# Mutating a minibinder against the ATP synthase epsilon subunit

The target was the epsilon subunit from the F1 sector of the membrane-bound ATP synthase of Pseudomonadota.

Target sequence: MQPGSVTVLADTAIRGQDLDEARALEAKRKAEEHIKSSHGDVDYAQASAELAKAIAKLRVIELTKKAM

Starting binder sequence: MSEKEKARKEYKELIEALKNRDYETALKLLKELYEIVAKFAKDEKAKDIFAIFYLVLKDLIKIAKKNGGFSSKVLIEAIETLLEALIEILDLEQ

This is the structural model for those sequences.
Amino acid sequence: MQPGSVTVLADTAIRGQDLDEARALEAKRKAEEHIKSSHGDVDYAQASAELAKAIAKLRVIELTKKAM
Amino acid sequence: MSEKEKARKEYKELIEALKNRDYETALKLLKELYEIVAKFAKDEKAKDIFAIFYLVLKDLIKIAKKNGGFSSKVLIEAIETLLEALIEILDLEQ
Repeated sequence: MQPGSVTVLADTAIRGQDLDEARALEAKRKAEEHIKSSHGDVDYAQASAELAKAIAKLRVIELTKKAM
Repeated sequence: MSEKEKARKEYKELIEALKNRDYETALKLLKELYEIVAKFAKDEKAKDIFAIFYLVLKDLIKIAKKNGGFSSKVLIEAIETLLEALIEILDLEQ
């Protein structure tokens, strides 16, 4: 299917934690944008929850890296 | 009862208060839960994270109270998700 599939699988395993971090950082940035564009209390609450969730994921990743 | 077990008990009581739409009890339990988890912060980053969670959760519960339940299910699910994440971080901070 994809060229270099063996290399891609090894890269995926090595980059899995970095990919999770990159996704959490992007989710944090998007939640910050959502807060700025939020309309009404419920939308603001959902955006704030998205931000807190992204922050939690980043902290879990950080704590897992330190334990390694 | 350990402080972590007390926090888990208050987490469960907070979930029950939300199910009963007892938002005043939920706010009181949230403050108590925050005071417990803040003691386990290893560094300033952890302290900031716990403070952010407290402020966000407080706002979510107040909004759920204000809206009289129309959007409460979505807000309650968000609150529960954040509380689960808070407990997960608490476990890892020790």

All structures and changes in binding were computed predictions, not measurements.

Step 1. The binder mutations Lys45→Phe and Leu92→Lys were predicted to weaken binding relative to the starting design. Lys45, in helix 3, had formed a salt bridge with target Glu62, while Leu92, in helix 4, had rested against target Val60 and Leu63. The variant could not be placed reliably, perhaps because it both removed a charge pair and put a charge beside nonpolar side chains. The starting design remained the running best.

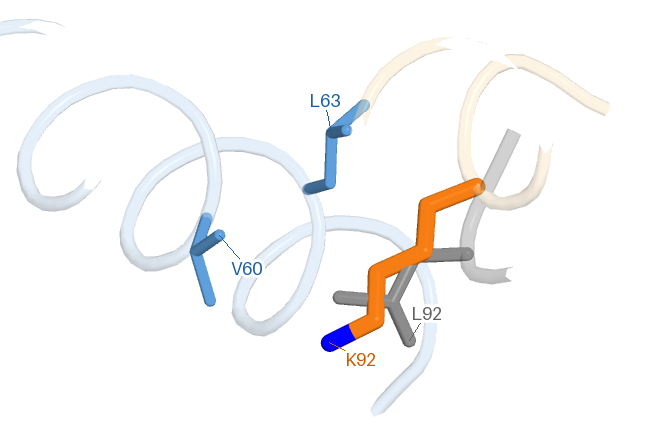
Leu92→Lys beside target Val60 and Leu63, with the old side chain in gray, the new one in orange and target residues in blue. Only one of the repeated predictions is pictured each time, with dashes for its possible hydrogen bonds; a bond that most other predictions lack is treated as absent in the text.

Step 2. Leu82→Pro and Ala85→Trp, both in helix 4, gave a far poorer predicted binder. Leu82 had nestled against target Ala49, Ala52 and Lys53, and Ala85 had grazed target Ala56. No dependable complex emerged. Proline disrupts helical hydrogen bonding and tryptophan needs much more room than alanine, so either could have been responsible. Neither was kept.

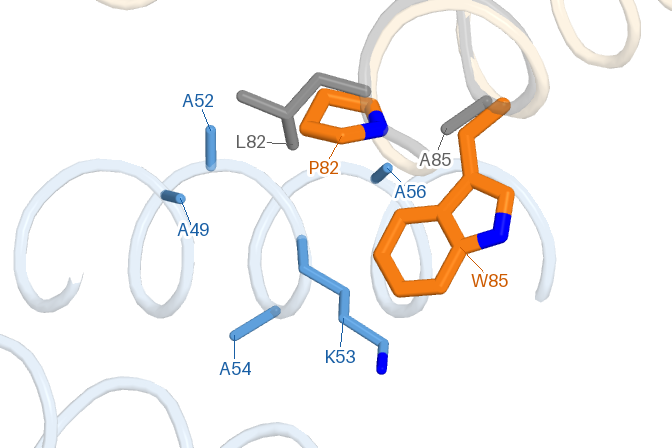
Leu82→Pro and Ala85→Trp, overlaid on the earlier pose near target Ala49, Ala52, Lys53 and Ala56.

Step 3. With Leu82→Phe and Glu93→Arg, the modelled interaction got much weaker, and the pair was dropped. Glu93, in the binder's tail, had formed a salt bridge with target Arg59, which an arginine would be expected to repel. A rigid ring at position 82 may also have fitted poorly against target Ala49 and Ala52, although the variant's placement was too uncertain to tell.

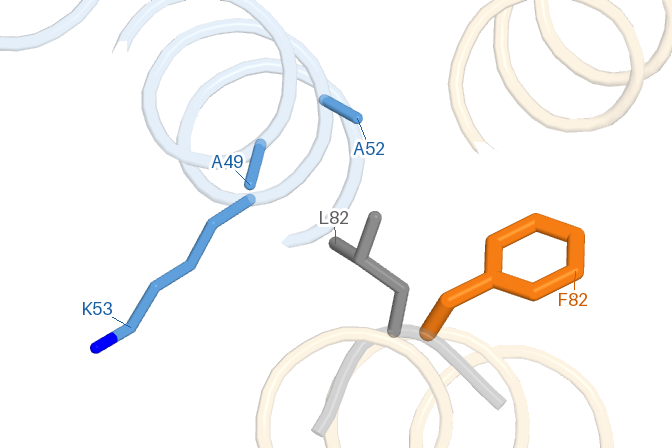
Leu82→Phe, overlaid on the earlier pose beside target Ala49, Ala52 and Lys53.

Step 4. Ile63→Arg and Leu82→Ile were predicted to boost binding greatly. In helix 3, Ile63 had offered only a nonpolar surface to target Asp41, whereas arginine formed a salt bridge with it and also lay against target Tyr44. Ile82 kept the contacts with target Ala49 and Ala52 while trading Lys53 for Ser48. Elsewhere, several contacts shifted, and binder Leu60 reached target Tyr44. The new charge pair is a plausible source of the gain, but the two mutations were not tested separately. This variant became the running best.

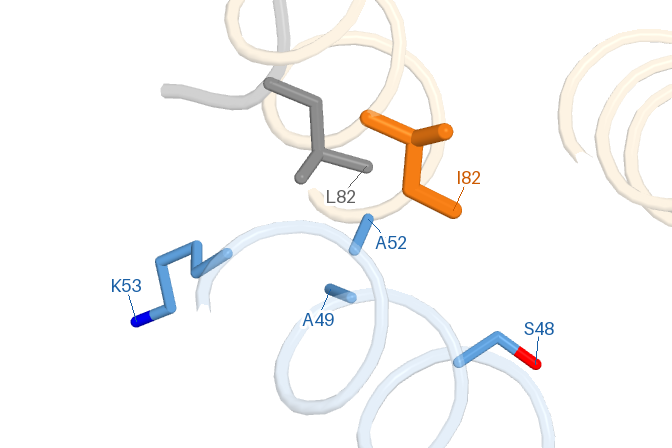
Leu82→Ile among target Ser48, Ala49, Ala52 and Lys53.

Step 5. Together, Lys45→Gly, Arg63→Ala and Val74→Lys were predicted to diminish binding sharply. The first two removed the side chains that bridged to target Glu62 and Asp41, at opposite ends of the site. The third put a charge where valine, in helix 4, had touched target Val42 and Gln46. Losing those anchors may explain why the model found no clear binding arrangement. The running best stood.

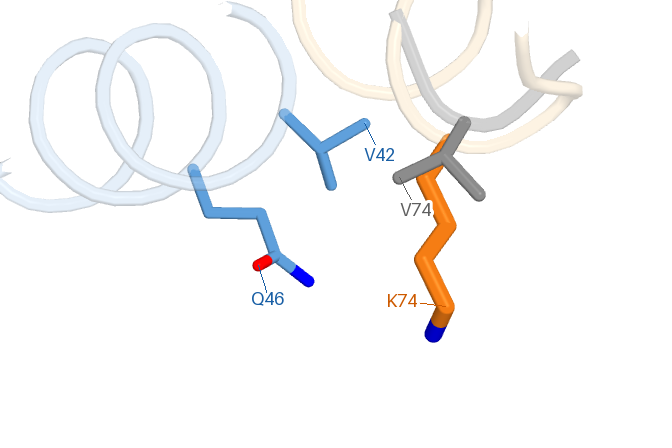
Val74→Lys next to target Val42 and Gln46.

Step 6. The variant carrying Lys42→Asn and Ser71→Tyr was a poorer predicted binder and was set aside. Binder loop position 42 lost its faint contact with target Arg59. In helix 4, Tyr71 met target Val42 more fully than serine had, but nearby Val74 lost touch with target Gln46. The larger side chain may simply have exchanged one contact for another.

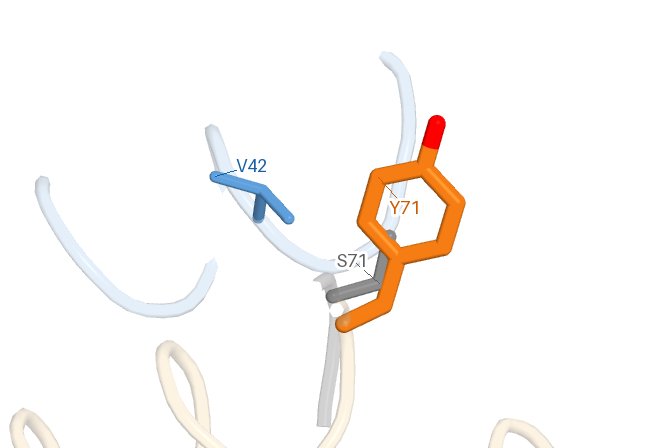
Ser71→Tyr beside target Val42.

Step 7. Lys42→Val, Ala78→Leu and Ala85→Ser made the modelled interaction weaker. Val42, like the lysine, only brushed target Arg59. Leu78 kept alanine's contact with target Ala45 and added Gln46, yet its helix 4 neighbours lost ground: Val74 left target Val42 and Gln46, and Thr81 left target Ala49. Ser85 only skimmed target Ala52, where alanine had sat snugly. Extra bulk at position 78 may have held the helix away from the target. None of the three was retained.

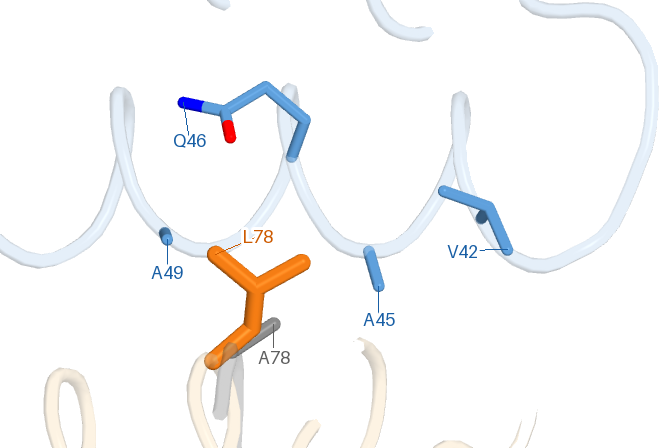
Ala78→Leu with target Val42, Ala45, Gln46 and Ala49.

Step 8. Lys45→Arg, Ala78→Phe and Ala85→Trp were predicted to weaken binding severely and were discarded. Arginine preserved the positive charge that had faced target Glu62, so suspicion falls more on the rings. They replaced alanines already touching target Ala45 and Ala52, and may have crowded the closely apposed helices. No trustworthy structure of the complex was available to confirm this.

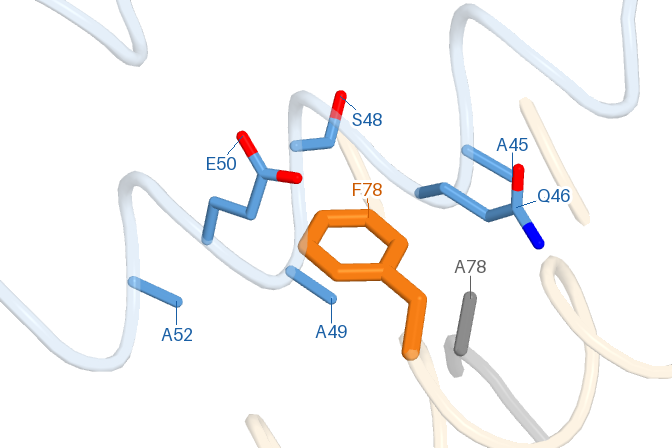
Ala78→Phe, overlaid on the earlier pose near target Ala45, Gln46, Ser48 and Ala49.

Step 9. A far poorer predicted binder, with no settled position on the target, came from Ser71→Glu, Val74→Ser and Leu75→Arg. In this stretch of helix 4, Ser71 had grazed target Val42, Val74 had contacted target Val42 and Gln46, and Leu75 had lain against target Asp41 and Ala45. Making all three polar probably stripped away a useful hydrophobic patch. The running best was unchanged.

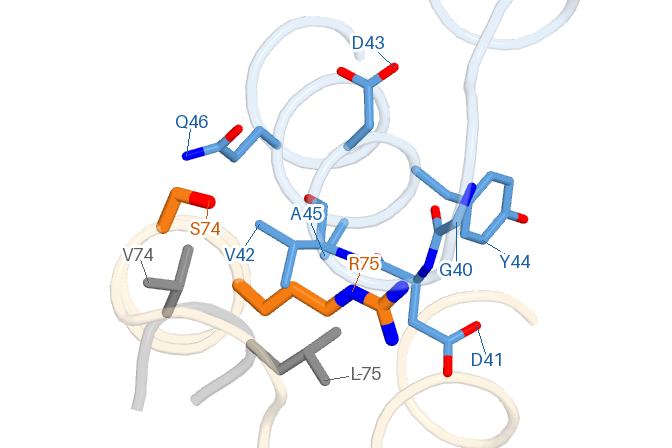
Leu75→Arg and Val74→Ser, overlaid on the earlier pose near target Asp41, Val42, Ala45 and Gln46.

Step 10. Ile49→Thr, Glu77→Gly and Ile89→Val were predicted to diminish binding and were not kept. Thr49 still met target Ile55, and Val89 held target Ala56 while adding Arg59. Binder Asp59 gained a hydrogen bond to target Tyr44, although Val74 lost target Gln46. These contacts do not readily explain the decline. Position 77 had no lasting target contact before or after, but a flexible glycine there may have destabilized helix 4.

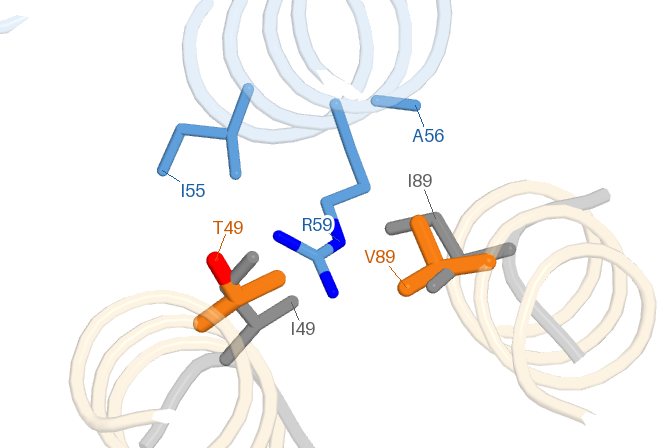
Ile89→Val and Ile49→Thr with target Ile55, Ala56 and Arg59.

Step 11. With Leu55→Asp, Ala85→Tyr and Ile89→Val, the modelled interaction got stronger. Where Ala85 had rested on target Ala52, tyrosine spread across Ala52, Lys53 and Ala56. Its flat ring plausibly suited the low surface formed by the alanines and the lysine's hydrocarbon stem. Val89 stayed on target Ala56, and binder position 55 remained without a consistent partner. Binder Ile49, Ile52 and Asp59 gained contacts with target Arg59, Ile55 and Tyr44, respectively, while binder Val74 and Thr81 lost some of theirs. No single mutation could be credited, and all three entered the running best.

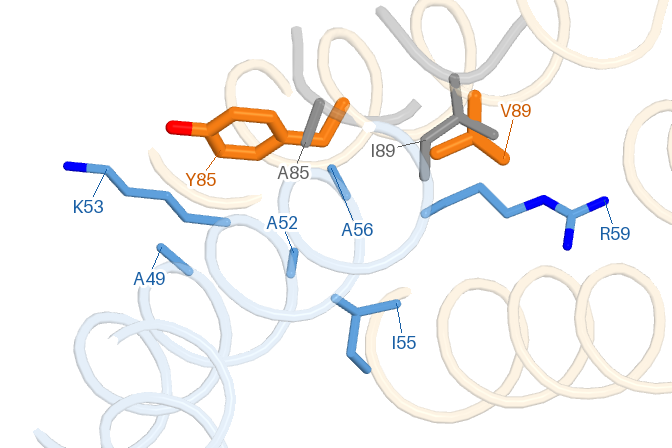
Ala85→Tyr and Ile89→Val facing target Ala52, Lys53, Ala56 and Arg59.

Step 12. Ala46→Leu, Glu88→Ala and Leu92→Ile produced a much poorer predicted binder, which was not pursued. Ala46 had lightly touched target Arg59, and Glu88 had skimmed target Ala56 and Val60. Leu92 had been more engaged, against target Arg59, Val60 and Leu63. Isoleucine's different branching may have spoiled that fit, or leucine may have crowded position 46, but the variant's placement was unresolved.

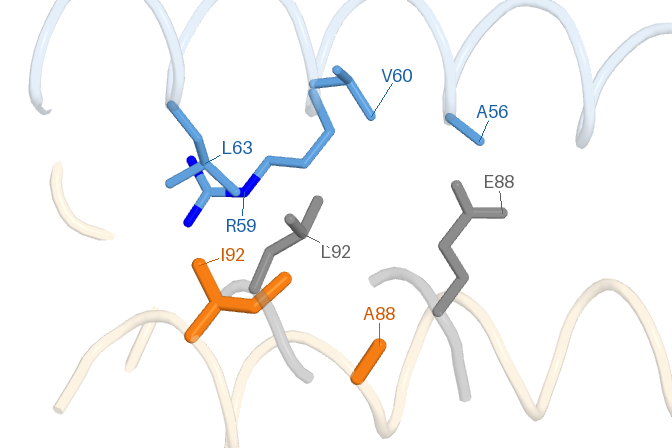
Leu92→Ile and Glu88→Ala near target Ala56, Arg59, Val60 and Leu63.

Step 13. Arg63→His, Ser71→Asn and Val89→Thr were predicted to weaken binding greatly. His63 still touched target Asp41 and Tyr44, but a hydrogen bond replaced the salt bridge to Asp41. Polar Thr89 made only glancing contact with target Ala56, and Asn71 remained marginal at target Val42. Histidine is mostly uncharged at neutral pH, so the lost charge pair is a likely contributor, alongside looser packing at position 89. The running best was retained.

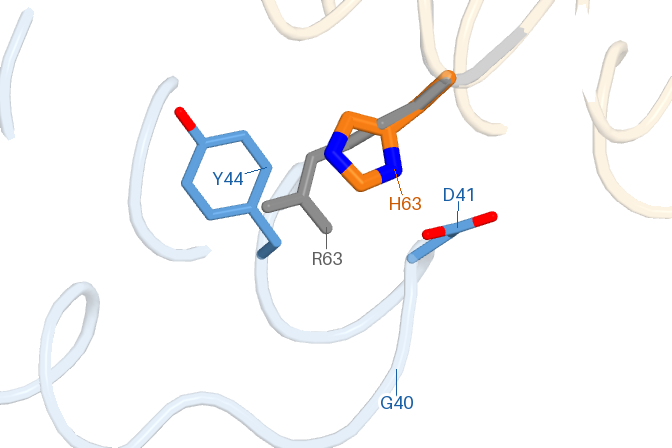
Arg63→His beside target Gly40, Asp41 and Tyr44.

Step 14. Lys45→Arg and Ile52→Lys left predicted binding essentially unchanged. Arg45 maintained the salt bridge with target Glu62. In helix 3, Ile52 had leaned on target Ile55, whereas lysine only brushed target Leu51 and Ile55. Either binder position 52 was tolerant or the two mutations offset each other. The pair was not carried forward.

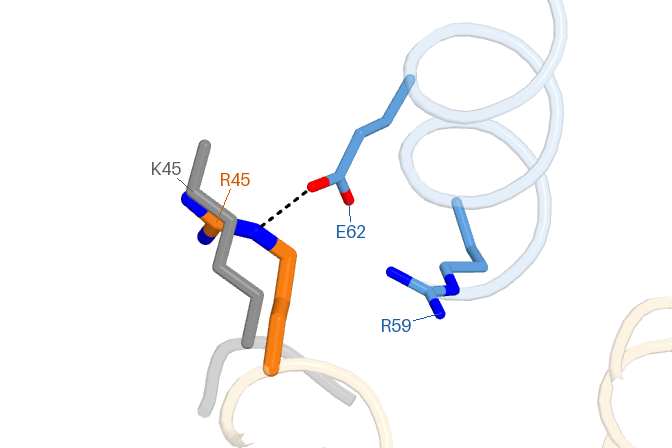
Lys45→Arg with target Arg59 and Glu62.

Step 15. After Val74→Leu, Ile82→Leu and Tyr85→Trp, the modelled interaction got far weaker, and the variant was dropped. Val74 had contacted target Val42, Ile82 had covered target Ser48, Ala49 and Ala52, and Tyr85 had spanned target Ala52, Lys53 and Ala56. Each replacement was chemically conservative, yet no convincing complex formed. This suggests that helix 4 depended on side-chain shape as well as hydrophobicity.

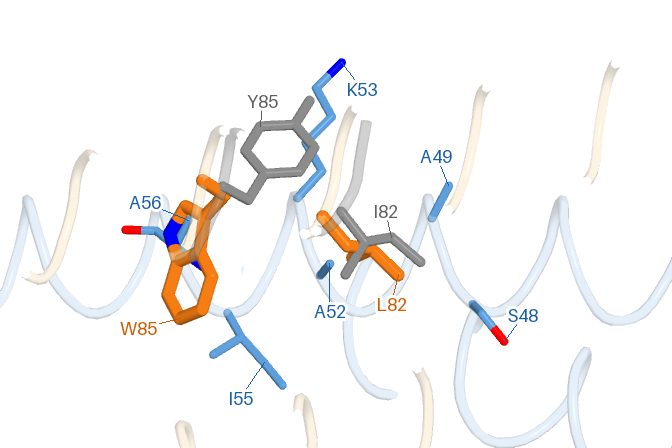
Tyr85→Trp and Ile82→Leu, overlaid on the earlier pose near target Ser48, Ala49, Ala52, Lys53 and Ala56.

Step 16. Lys42→Leu, Asp43→Lys and Glu93→Asp were predicted to diminish binding steeply and were rejected. Binder loop residue Asp43 had formed salt bridges with target Arg59 and Lys66. Glu93 had also paired with that arginine, which Lys42 had scarcely reached. The variant's position was uncertain, but reversing the charge at 43 probably brought repulsion, and the shorter Asp93 may have lacked reach.

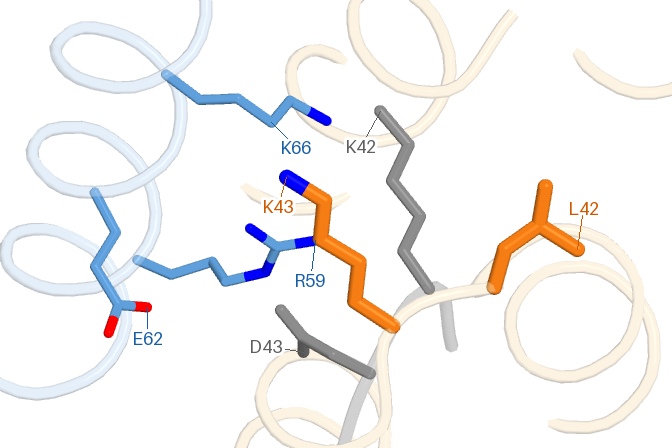
Asp43→Lys and Lys42→Leu near target Arg59, Glu62 and Lys66.

Step 17. Lys45→Arg, Phe53→Leu and Val56→Leu, all in helix 3, were predicted to strengthen binding. Arg45 kept the salt bridge to target Glu62, and Leu53 preserved phenylalanine's contacts with target Ala52 and Ile55. Leu56 still met target Ser48 and, being longer than valine, also reached target Leu51. That added hydrophobic contact may have helped, though its effect was not isolated. The variant became the running best.

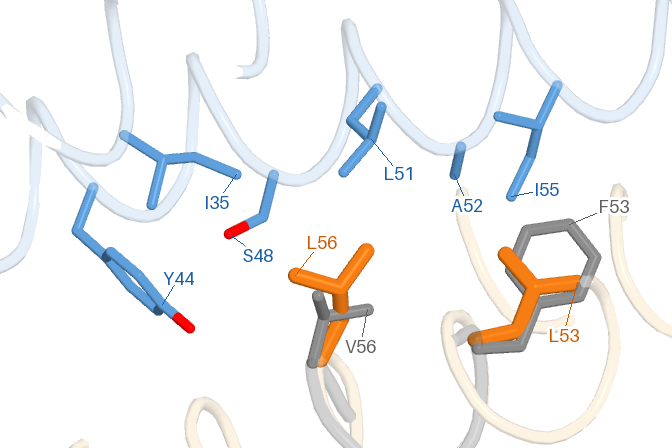
Val56→Leu and Phe53→Leu facing target Ser48, Leu51, Ala52 and Ile55.

Step 18. Ala46→Tyr and Glu88→Arg yielded a far poorer predicted binder. Tyr46 settled against target Arg59 and Leu63, but binder Asp43 lost its salt bridge to that arginine, and Leu53 parted from target Ile55. Arg88 gave up glutamate's slight contact with target Val60. The ring may have disturbed a charge pair worth more than the packing it added. Neither mutation was kept.

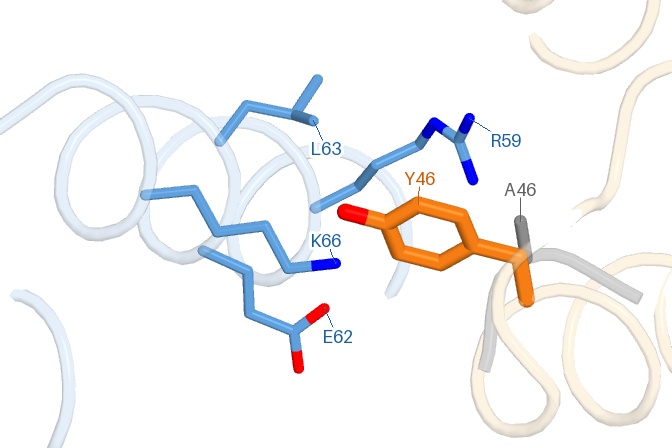
Ala46→Tyr among target Arg59, Glu62, Leu63 and Lys66.

The best design overall came from step 17 and was a far better predicted binder than the start. It carried Lys45→Arg, Phe53→Leu, Leu55→Asp, Val56→Leu, Ile63→Arg, Leu82→Ile, Ala85→Tyr and Ile89→Val.

Final binder sequence: MSEKEKARKEYKELIEALKNRDYETALKLLKELYEIVAKFAKDERAKDIFAILYDLLKDLIKRAKKNGGFSSKVLIEAIETILEYLIEVLDLEQ

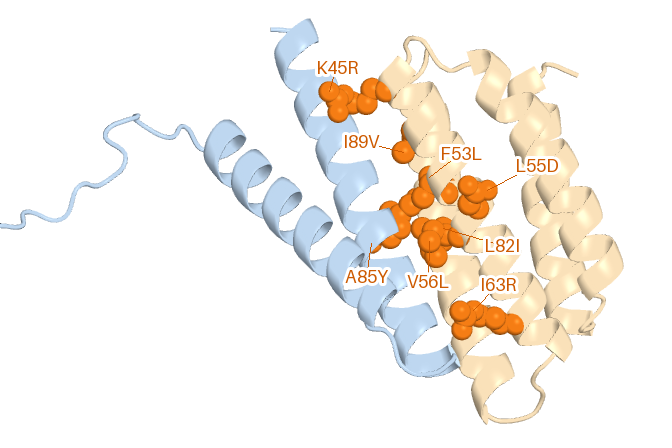
The final complex, with the target in pale blue, the binder in pale orange and side chains that differ from the start as orange spheres.

For this target, the predictions favored closely fitted, largely nonpolar side chains along its alanine-rich helix. On binder helix 3, Ile49, Leu53, Leu56 and Leu60 covered a strip including target Tyr44, Leu51 and Ile55. On helix 4, Val74, Leu75, a small Ala78, Ile82, Tyr85, Val89 and Leu92 followed the target from Asp41 to Leu63.

They also favored complementary charges at both ends: binder Arg63 against target Asp41, arginine or lysine at binder position 45 against target Glu62, and binder Asp43 and Glu93 around target Arg59.

Because mutations always came in groups, individual warnings are tentative. Still, the predictions disfavored variants that removed or reversed those charges, enlarged binder Ala46 or Ala78, placed tryptophan at 85, put polar residues at 74, 75, 89 or 92, or introduced proline or glycine into the contacting helices.